User: My target is the methanogenesis regulatory histidine kinase FilI from Methanothrix harundinacea, and my binder is a nanobody.

Target: RDRLLSASAAASYSLLVNYDIDQIIIDVLQLLGEAVEADRAYIFENQTVDGEVLMSQRYEWTKGEVEPQINNPVLQSLPYHPDSSTFYEIISRGRPYVGLVKDLPESERAYLAPQGIVSILIVPIFVEDRLWGFIGFDDCHRERFWSNGEISVLQVAAGSIGGAFIR

Starting design: DVQLVESGGGLVQPGGSLRLSCAASGFTFSRYHMGWFRQAPGKEREFIGAINESGGSTTYADSEKGRFTISRDNSKNTLYLQMNSLRPEDTAVYYCAASHFWTDWHEYDYWGQGTLVTVSS

Predicted starting complex, target first:
């Protein structure tokens, strides 16, 4: 809504004018995470190793006493498992991945449930037409509904983040 | 063969109430989140609200002012929409739909054929 639109605009402006990408990304995650009332906001980066795409968590913001996952080694060099999971297929086509963890396939629940996640939203980040990674938002306390309006604004924010990584 | 069949539509005067039903068959109803949508003539289909698979959580579009209530009875495989204080702008075809996902972003998996609600004096 208005709060999320304002946060997205501020995030996009900050990404355009600031030089310290690592700190700006953390500030952007906080701004967006607070605006959507998430428990965690984070960014994963993809890497290709021996022809396999792997994802690694690079940035994280957490609300209050929510357990951070930035130092969790399970979230580094993590395969997408495209033969048993639709996650990669969905986000590589530019589509958000969204829902309740209890509604997801077991292969995806194995990574998400130990983090205490109840509801998740993932928005892909593209750089030069390649799936660079994604931004994610967790609700760890409730079965949070993610609206079309929220997702649409966050897709624009993901594009701004992708633009910043080009520079 | 999956079916969602809406009923309870009809003509009602402004300020009146209607209760719509959606009978489900051909799938495990209790494993699906359910939603209500409507489409007025010449307009795009709009989301009204949703109820999770157990009935424990509901959400409503911002355009709702507390006039509509969604409920479900998993023992009868039936979804309900209670509409109160109806206005002429509520005139539309009302659709129920089923989804694996707790969102209105993705196209829902199954759709009913719709039931017409006309609010007119």
């Amino acid at each position: 809504r208005d709060r999320l639109l304002s946060a997205s605009a501020a995030a996009s402006y900050s990404l355009l004018v600031n030089y310290d990408i690592d700190q700006i990304i953390i500030d952007v995650l906080q701004l967006l995470g607070e605006a959507v009332e998430a428990d965690r906001a984070y960014i994963f980066e993809n890497q290709t190793v021996d022809g396999e795409v792997l994802m690694s968590q690079r940035y994280e913001w957490t609300k209050g006493e929510v357990e951070p996952q930035i130092n969790n080694p399970v979230l580094q060099s993590l395969p997408y498992h495209p033969d048993s999971s639709t996650f990669y297929e969905i986000i590589s086509r530019g589509r958000p991945y969204v829902g309740l963890v209890k509604d997801l396939p077991e292969s995806e629940r194995a990574y998400l449930a130990p983090q205490g996640i109840v509801s998740i939203l993932i928005v892909p980040i593209f750089v030069e037409d390649r799936l660079w990674g994604f931004i994610g938002f967790d609700d760890c306390h409730r079965e949070r509904f993610w609206s079309n309006g929220e997702i649409s604004v966050l897709q624009v924010a993901a594009g701004s983040i992708g633009g910043a990584f080009i520079r | 063969d999956v079916q969602l069949v809406e009923s309870g539509g009809g003509l009602v005067q402004p300020g009146g109430s209607l209760r719509l039903s959606c009978a489900a068959s051909g799938f495990t109803f209790s494993r699906y989140h359910m939603g209500w949508f409507r489409q007025a003539p010449g307009k795009e289909r709009e989301f009204i609200g949703a109820i999770n698979e157990s009935g424990g959580s509901t959400t409503y579009a911002d355009s709702e002012k507390g006039r509509f209530t969604i409920s479900r009875d998993n023992s009868k495989n039936t979804l309900y929409l209670q509409m109160n204080s109806l206005r002429p702008e509520d005139t539309a075809v009302y659709y129920c739909a089923a989804s694996h996902f707790w969102t209105d972003w993705h196209e829902y998996d199954y759709w009913g054929q719709g039931t017409l609600v006309t609010v007119s004096s």

How does the binder sit?

Model: All structures and binding outcomes here are predictions, with no measurements behind them. Numbering is sequential along each chain.

The binder's CDR3, from W102 to H106, lies across the target's R95 to L100 and E143 to Q155 stretches. Framework F47 and CDR2's T59 rest against target F145. Binder H33, N52 and E53 make polar contacts with target D103, E143 and K102, respectively.

User: Binder T103 touches target V98 and hydrogen-bonds to the backbone of target W146. Might the T103V variant be expected to bind more poorly?

Model: Yes, much poorer binding is expected, and no reliable pose emerges. Valine has threonine's shape without its hydroxyl, which suggests that the hydrogen bond matters.

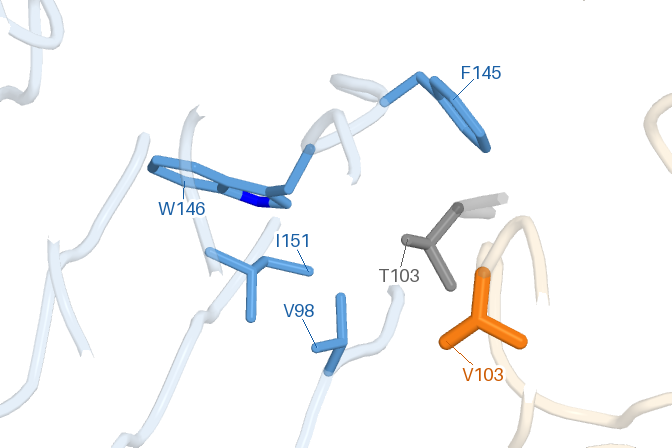
T103V near target V98, F145, W146 and I151, with the old side chain gray, the new one orange and target residues blue. Throughout, dashed lines are the polar contacts of just the one model drawn; the text follows the consensus of the predictions, so the two can differ.

User: Binder H106 hydrogen-bonds to target R95. Suppose H106P were present. Would this be a poorer binder?

Model: Yes, a far poorer one is predicted, and its placement is uncertain. Proline restricts the backbone and may distort CDR3.

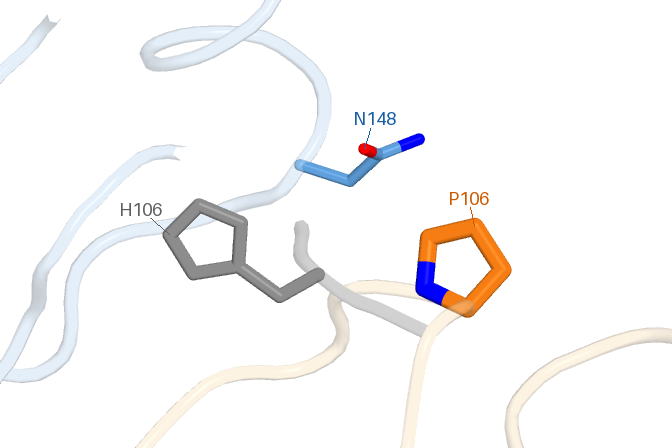
H106P near target N148, with the earlier binder superimposed.

User: Assess whether H106Q, replacing that same partner of target R95, damages binding.

Model: It doesn't; predicted binding is about level. Glutamine only grazes target N148, but binder E107 gains a salt bridge to target R95, while binder W102 and W105 add contacts with target W146 and S152. These may offset the lost bond. The start remains the working design.

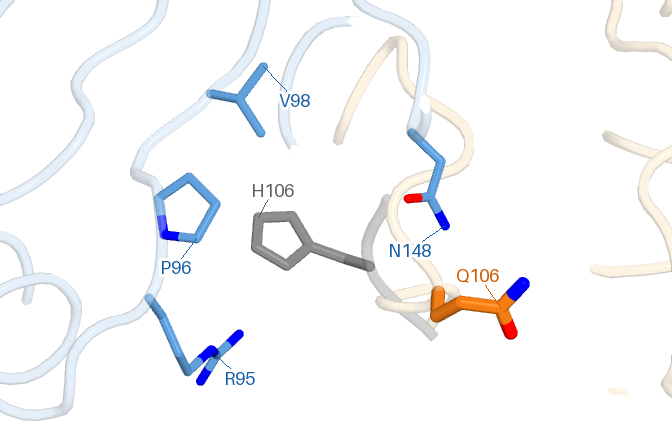
H106Q with target R95, P96, V98 and N148.

User: Give a verdict on H106Y, again replacing the histidine bonded to target R95: tighter, looser, or the same?

Model: Much tighter, by prediction. Tyrosine hydrogen-bonds to the backbone of target P96 and V98 and lies against V98. Its longer reach probably lets it combine ring packing with bonds to this exposed backbone. H106Y joins the working design.

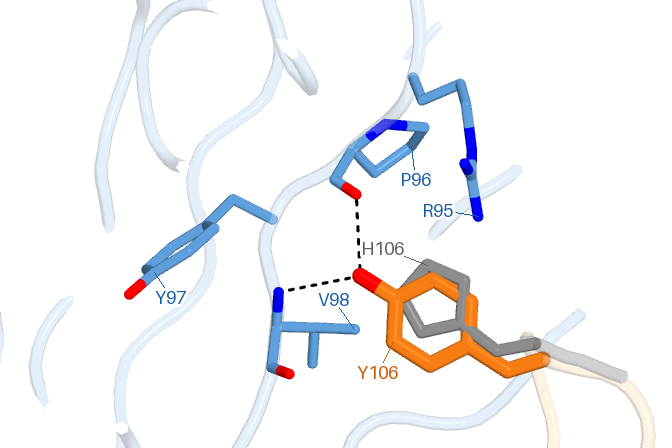
H106Y with target R95, P96, Y97 and V98.

User: In CDR2, E53 forms a salt bridge with target K102 but sits near the like charge of target E143. What does E53Y do to binding?

Model: It greatly weakens predicted binding. Tyrosine still touches and hydrogen-bonds to target K102, and binder A50, D62 and Y106 gain contacts elsewhere. Apparently none of that replaces a negative charge facing the lysine.

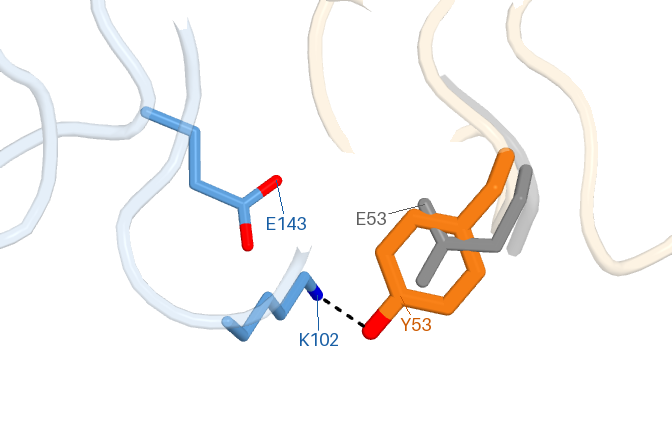
E53Y with target K102 and E143.

User: CDR2's S57 just brushes target E143, while CDR3's W105 covers target P96, N148, I151 and Q155. Might a variant with S57R and W105A bind more poorly?

Model: Yes, far poorer binding is expected, with no dependable pose. Alanine gives up most of the packing surface, and arginine may crowd CDR2, but their effects cannot be separated here.

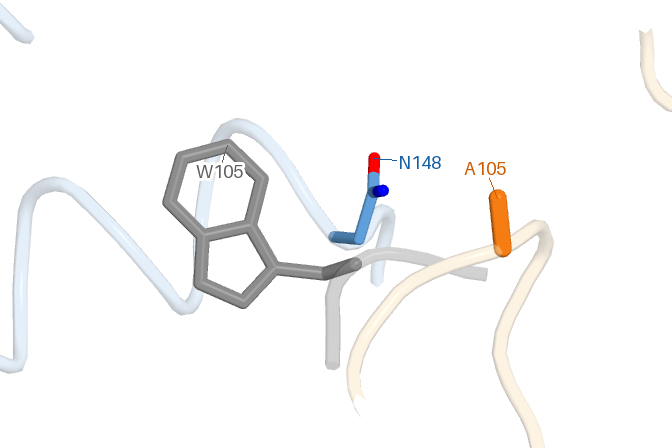
W105A near target N148, with the earlier binder superimposed.

User: Suppose T103N replaced the threonine that meets target V98 and the W146 backbone. Would the binder be poorer?

Model: Yes, far poorer in the prediction, which cannot place it reliably. Asparagine can hydrogen-bond too, so the site probably needs threonine's particular geometry as well as its polarity.

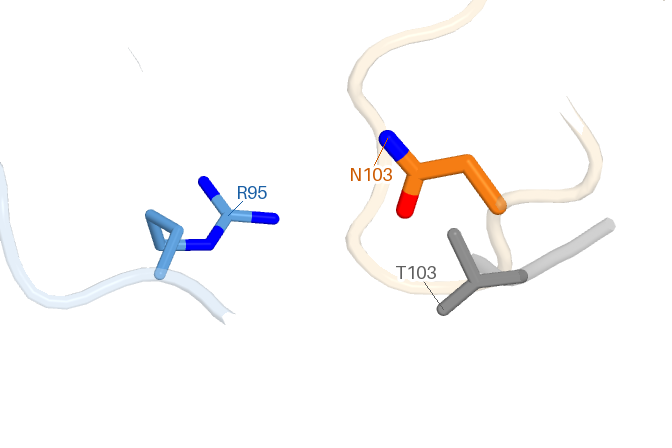
T103N near target R95, with the earlier binder superimposed.

User: Binder W102 lies against target L100, E143 and F145 and hydrogen-bonds to the E143 backbone. Assess whether W102F damages binding.

Model: It does; computed binding suffers badly, and the pose is unresolved. Phenylalanine is smaller and lacks the indole NH, so it probably sacrifices both packing and the bond.

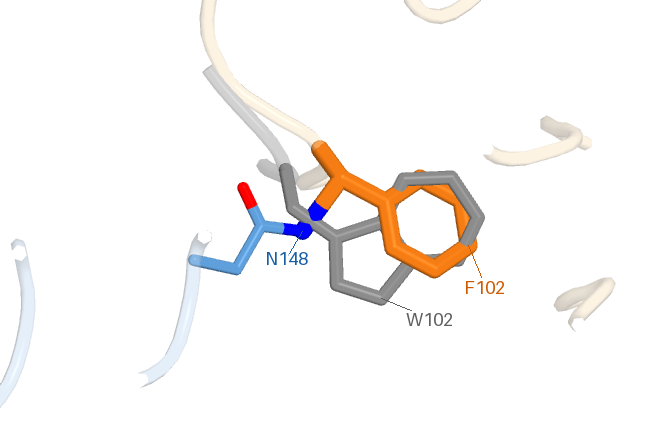
W102F near target N148, with the earlier binder superimposed.

User: And your verdict on W102M, at that same patch: tighter, looser, or the same?

Model: Much looser, as modelled, again without a trustworthy pose. A flexible hydrophobic chain seems no substitute for the broad, hydrogen-bonding indole. The working design keeps W102.

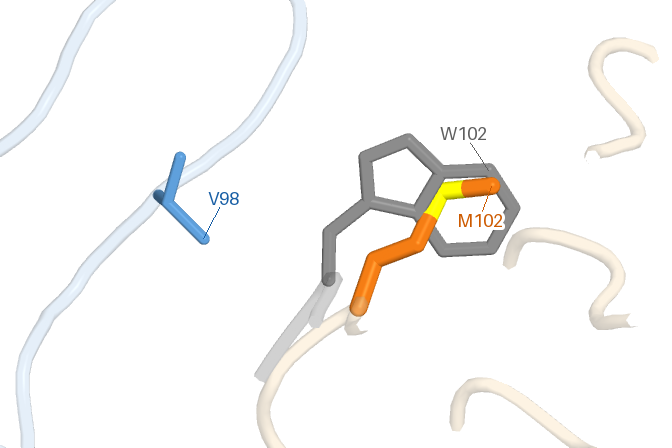
W102M near target V98, with the earlier binder superimposed.

User: In CDR2, N52 hydrogen-bonds to target E143, and E53 pairs with target K102. What do N52S and E53D together do to binding?

Model: They strengthen predicted binding. Serine hardly reaches target E143, but binder S57 now hydrogen-bonds to it. Aspartate keeps the salt bridge, although it lies near the acidic target residues D103 and E143. Shorter side chains may let the loop settle better, though neither mutation can be credited alone. Both enter the working design.

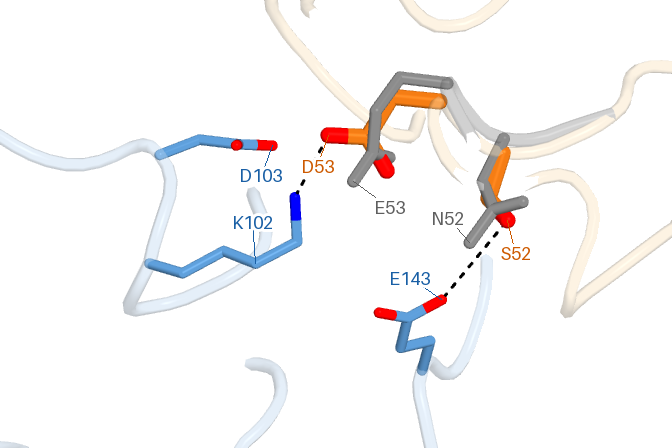
N52S and E53D with target K102, D103 and E143.

User: Binder W105 rests on target P96 and the helix bearing N148, I151 and Q155. Might W105V be expected to bind more poorly?

Model: No; similar binding is expected. Valine loses target Q155 but keeps the other partners, and binder Y106 now also leans on target P96. A modest hydrophobic group appears sufficient here. The working design retains W105.

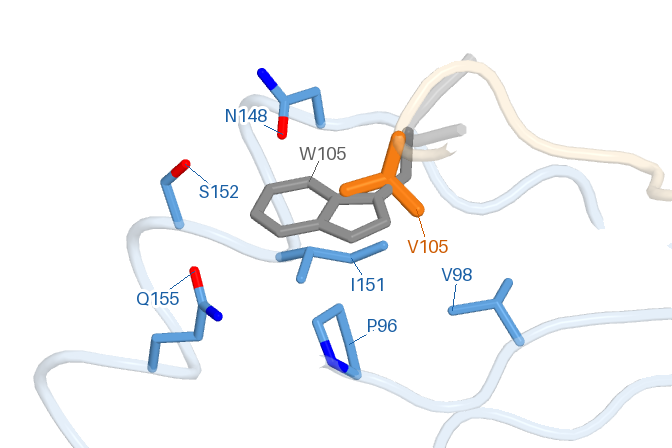
W105V with target P96, V98, N148, I151, S152 and Q155.

User: Suppose T103Y were present, where threonine contacts target V98 and W146. Would this become a poorer binder?

Model: Yes, a much poorer one is predicted, with no convincing pose. The ring is probably too bulky for this spot, and its hydroxyl too distant to reproduce threonine's bond.

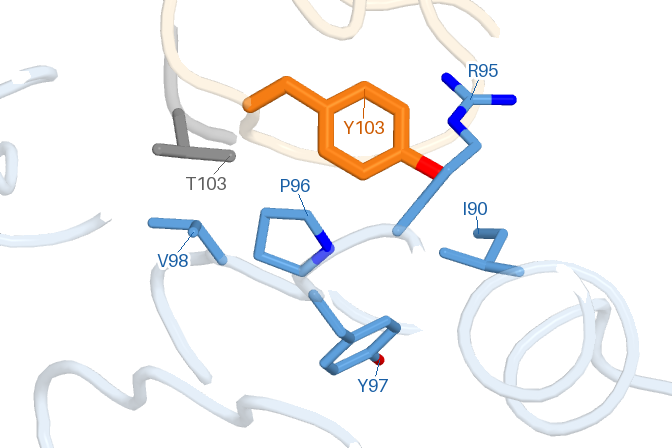
T103Y near target I90, R95, P96, Y97 and V98, with the earlier binder superimposed.

User: Binder W105 spans target P96 and the helix, while Y106 bonds to the target's P96 and V98 backbone. Assess whether W105H with Y106G damages binding.

Model: It does; predicted binding suffers. Histidine stays against target P96, N148 and I151 and hydrogen-bonds to N148, but glycine makes no lasting contact. Binder W102 also stops packing against target E143. Losing tyrosine is a plausible cause, although neither mutation is tested alone.

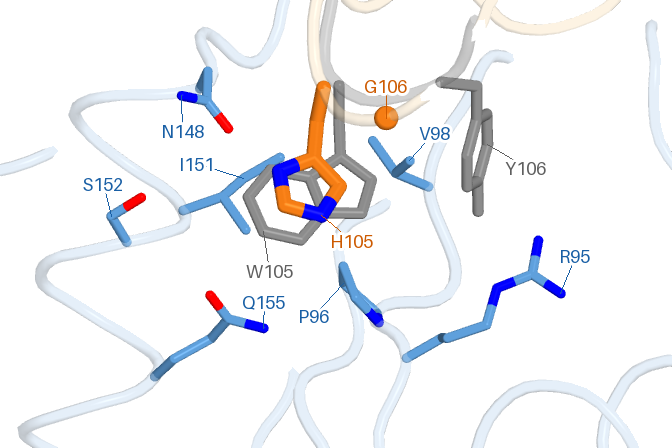
W105H and Y106G with target R95, P96, V98, N148, I151, S152 and Q155.

User: CDR2's T59 touches target F145, and binder W105 still covers target P96 and the helix. Give a verdict on T59W with W105Y: tighter, looser, or the same?

Model: Tighter, by prediction. W59 extends across target F145 and S147. Y105 keeps the packing against target P96, N148 and I151 and hydrogen-bonds to Q155. The broader surface, the new bond or both could explain the gain. The working design takes both mutations.

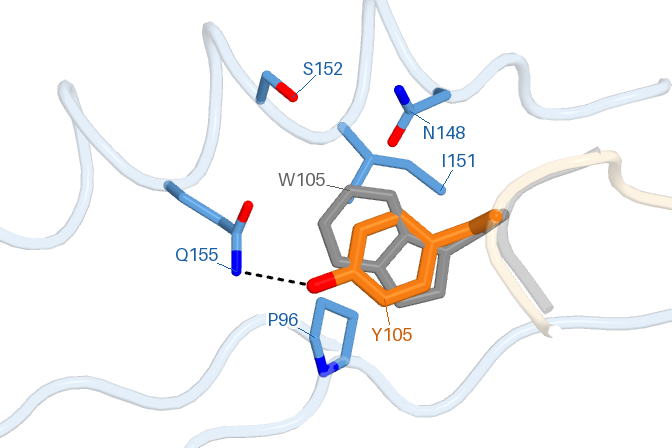
W105Y with target P96, N148, I151, S152 and Q155.

User: Which design ranks highest overall?

Model: The one carrying N52S, E53D, T59W, W105Y and H106Y. It is predicted to bind far better than the start, with a confidently modelled interface.

Final design: DVQLVESGGGLVQPGGSLRLSCAASGFTFSRYHMGWFRQAPGKEREFIGAISDSGGSTWYADSEKGRFTISRDNSKNTLYLQMNSLRPEDTAVYYCAASHFWTDYYEYDYWGQGTLVTVSS

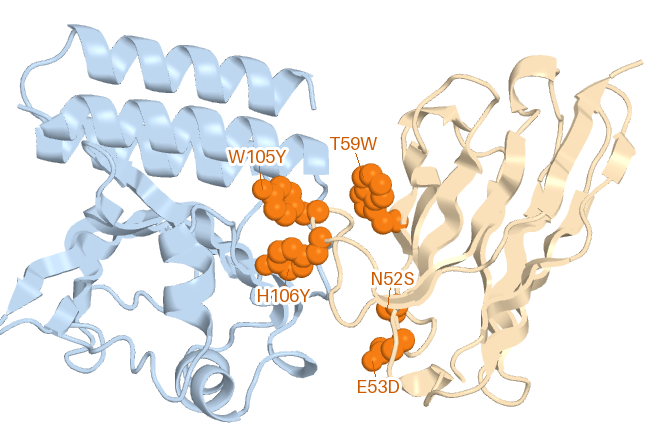
The final complex, with the target pale blue, the binder pale orange and side chains that differ from the start as orange spheres.

User: What does this target want from a binder?

Model: The predictions favor a CDR3 that packs against the target while hydrogen-bonding to its backbone: tryptophan at 102 for target E143, threonine at 103 for target W146, and tyrosine at 106 for target P96 and V98. Binder position 105 is more permissive, accepting valine or a large aromatic against target P96 and the helix.

In CDR2, they favor an acid at 53 facing target K102. Serine at 52 with aspartate at 53, and tryptophan at 59 with tyrosine at 105, are supported only as pairs.

They argue against replacing binder W102 or T103, putting proline at 106, or trading the acid at 53 for tyrosine, and against combining S57R with W105A or W105H with Y106G.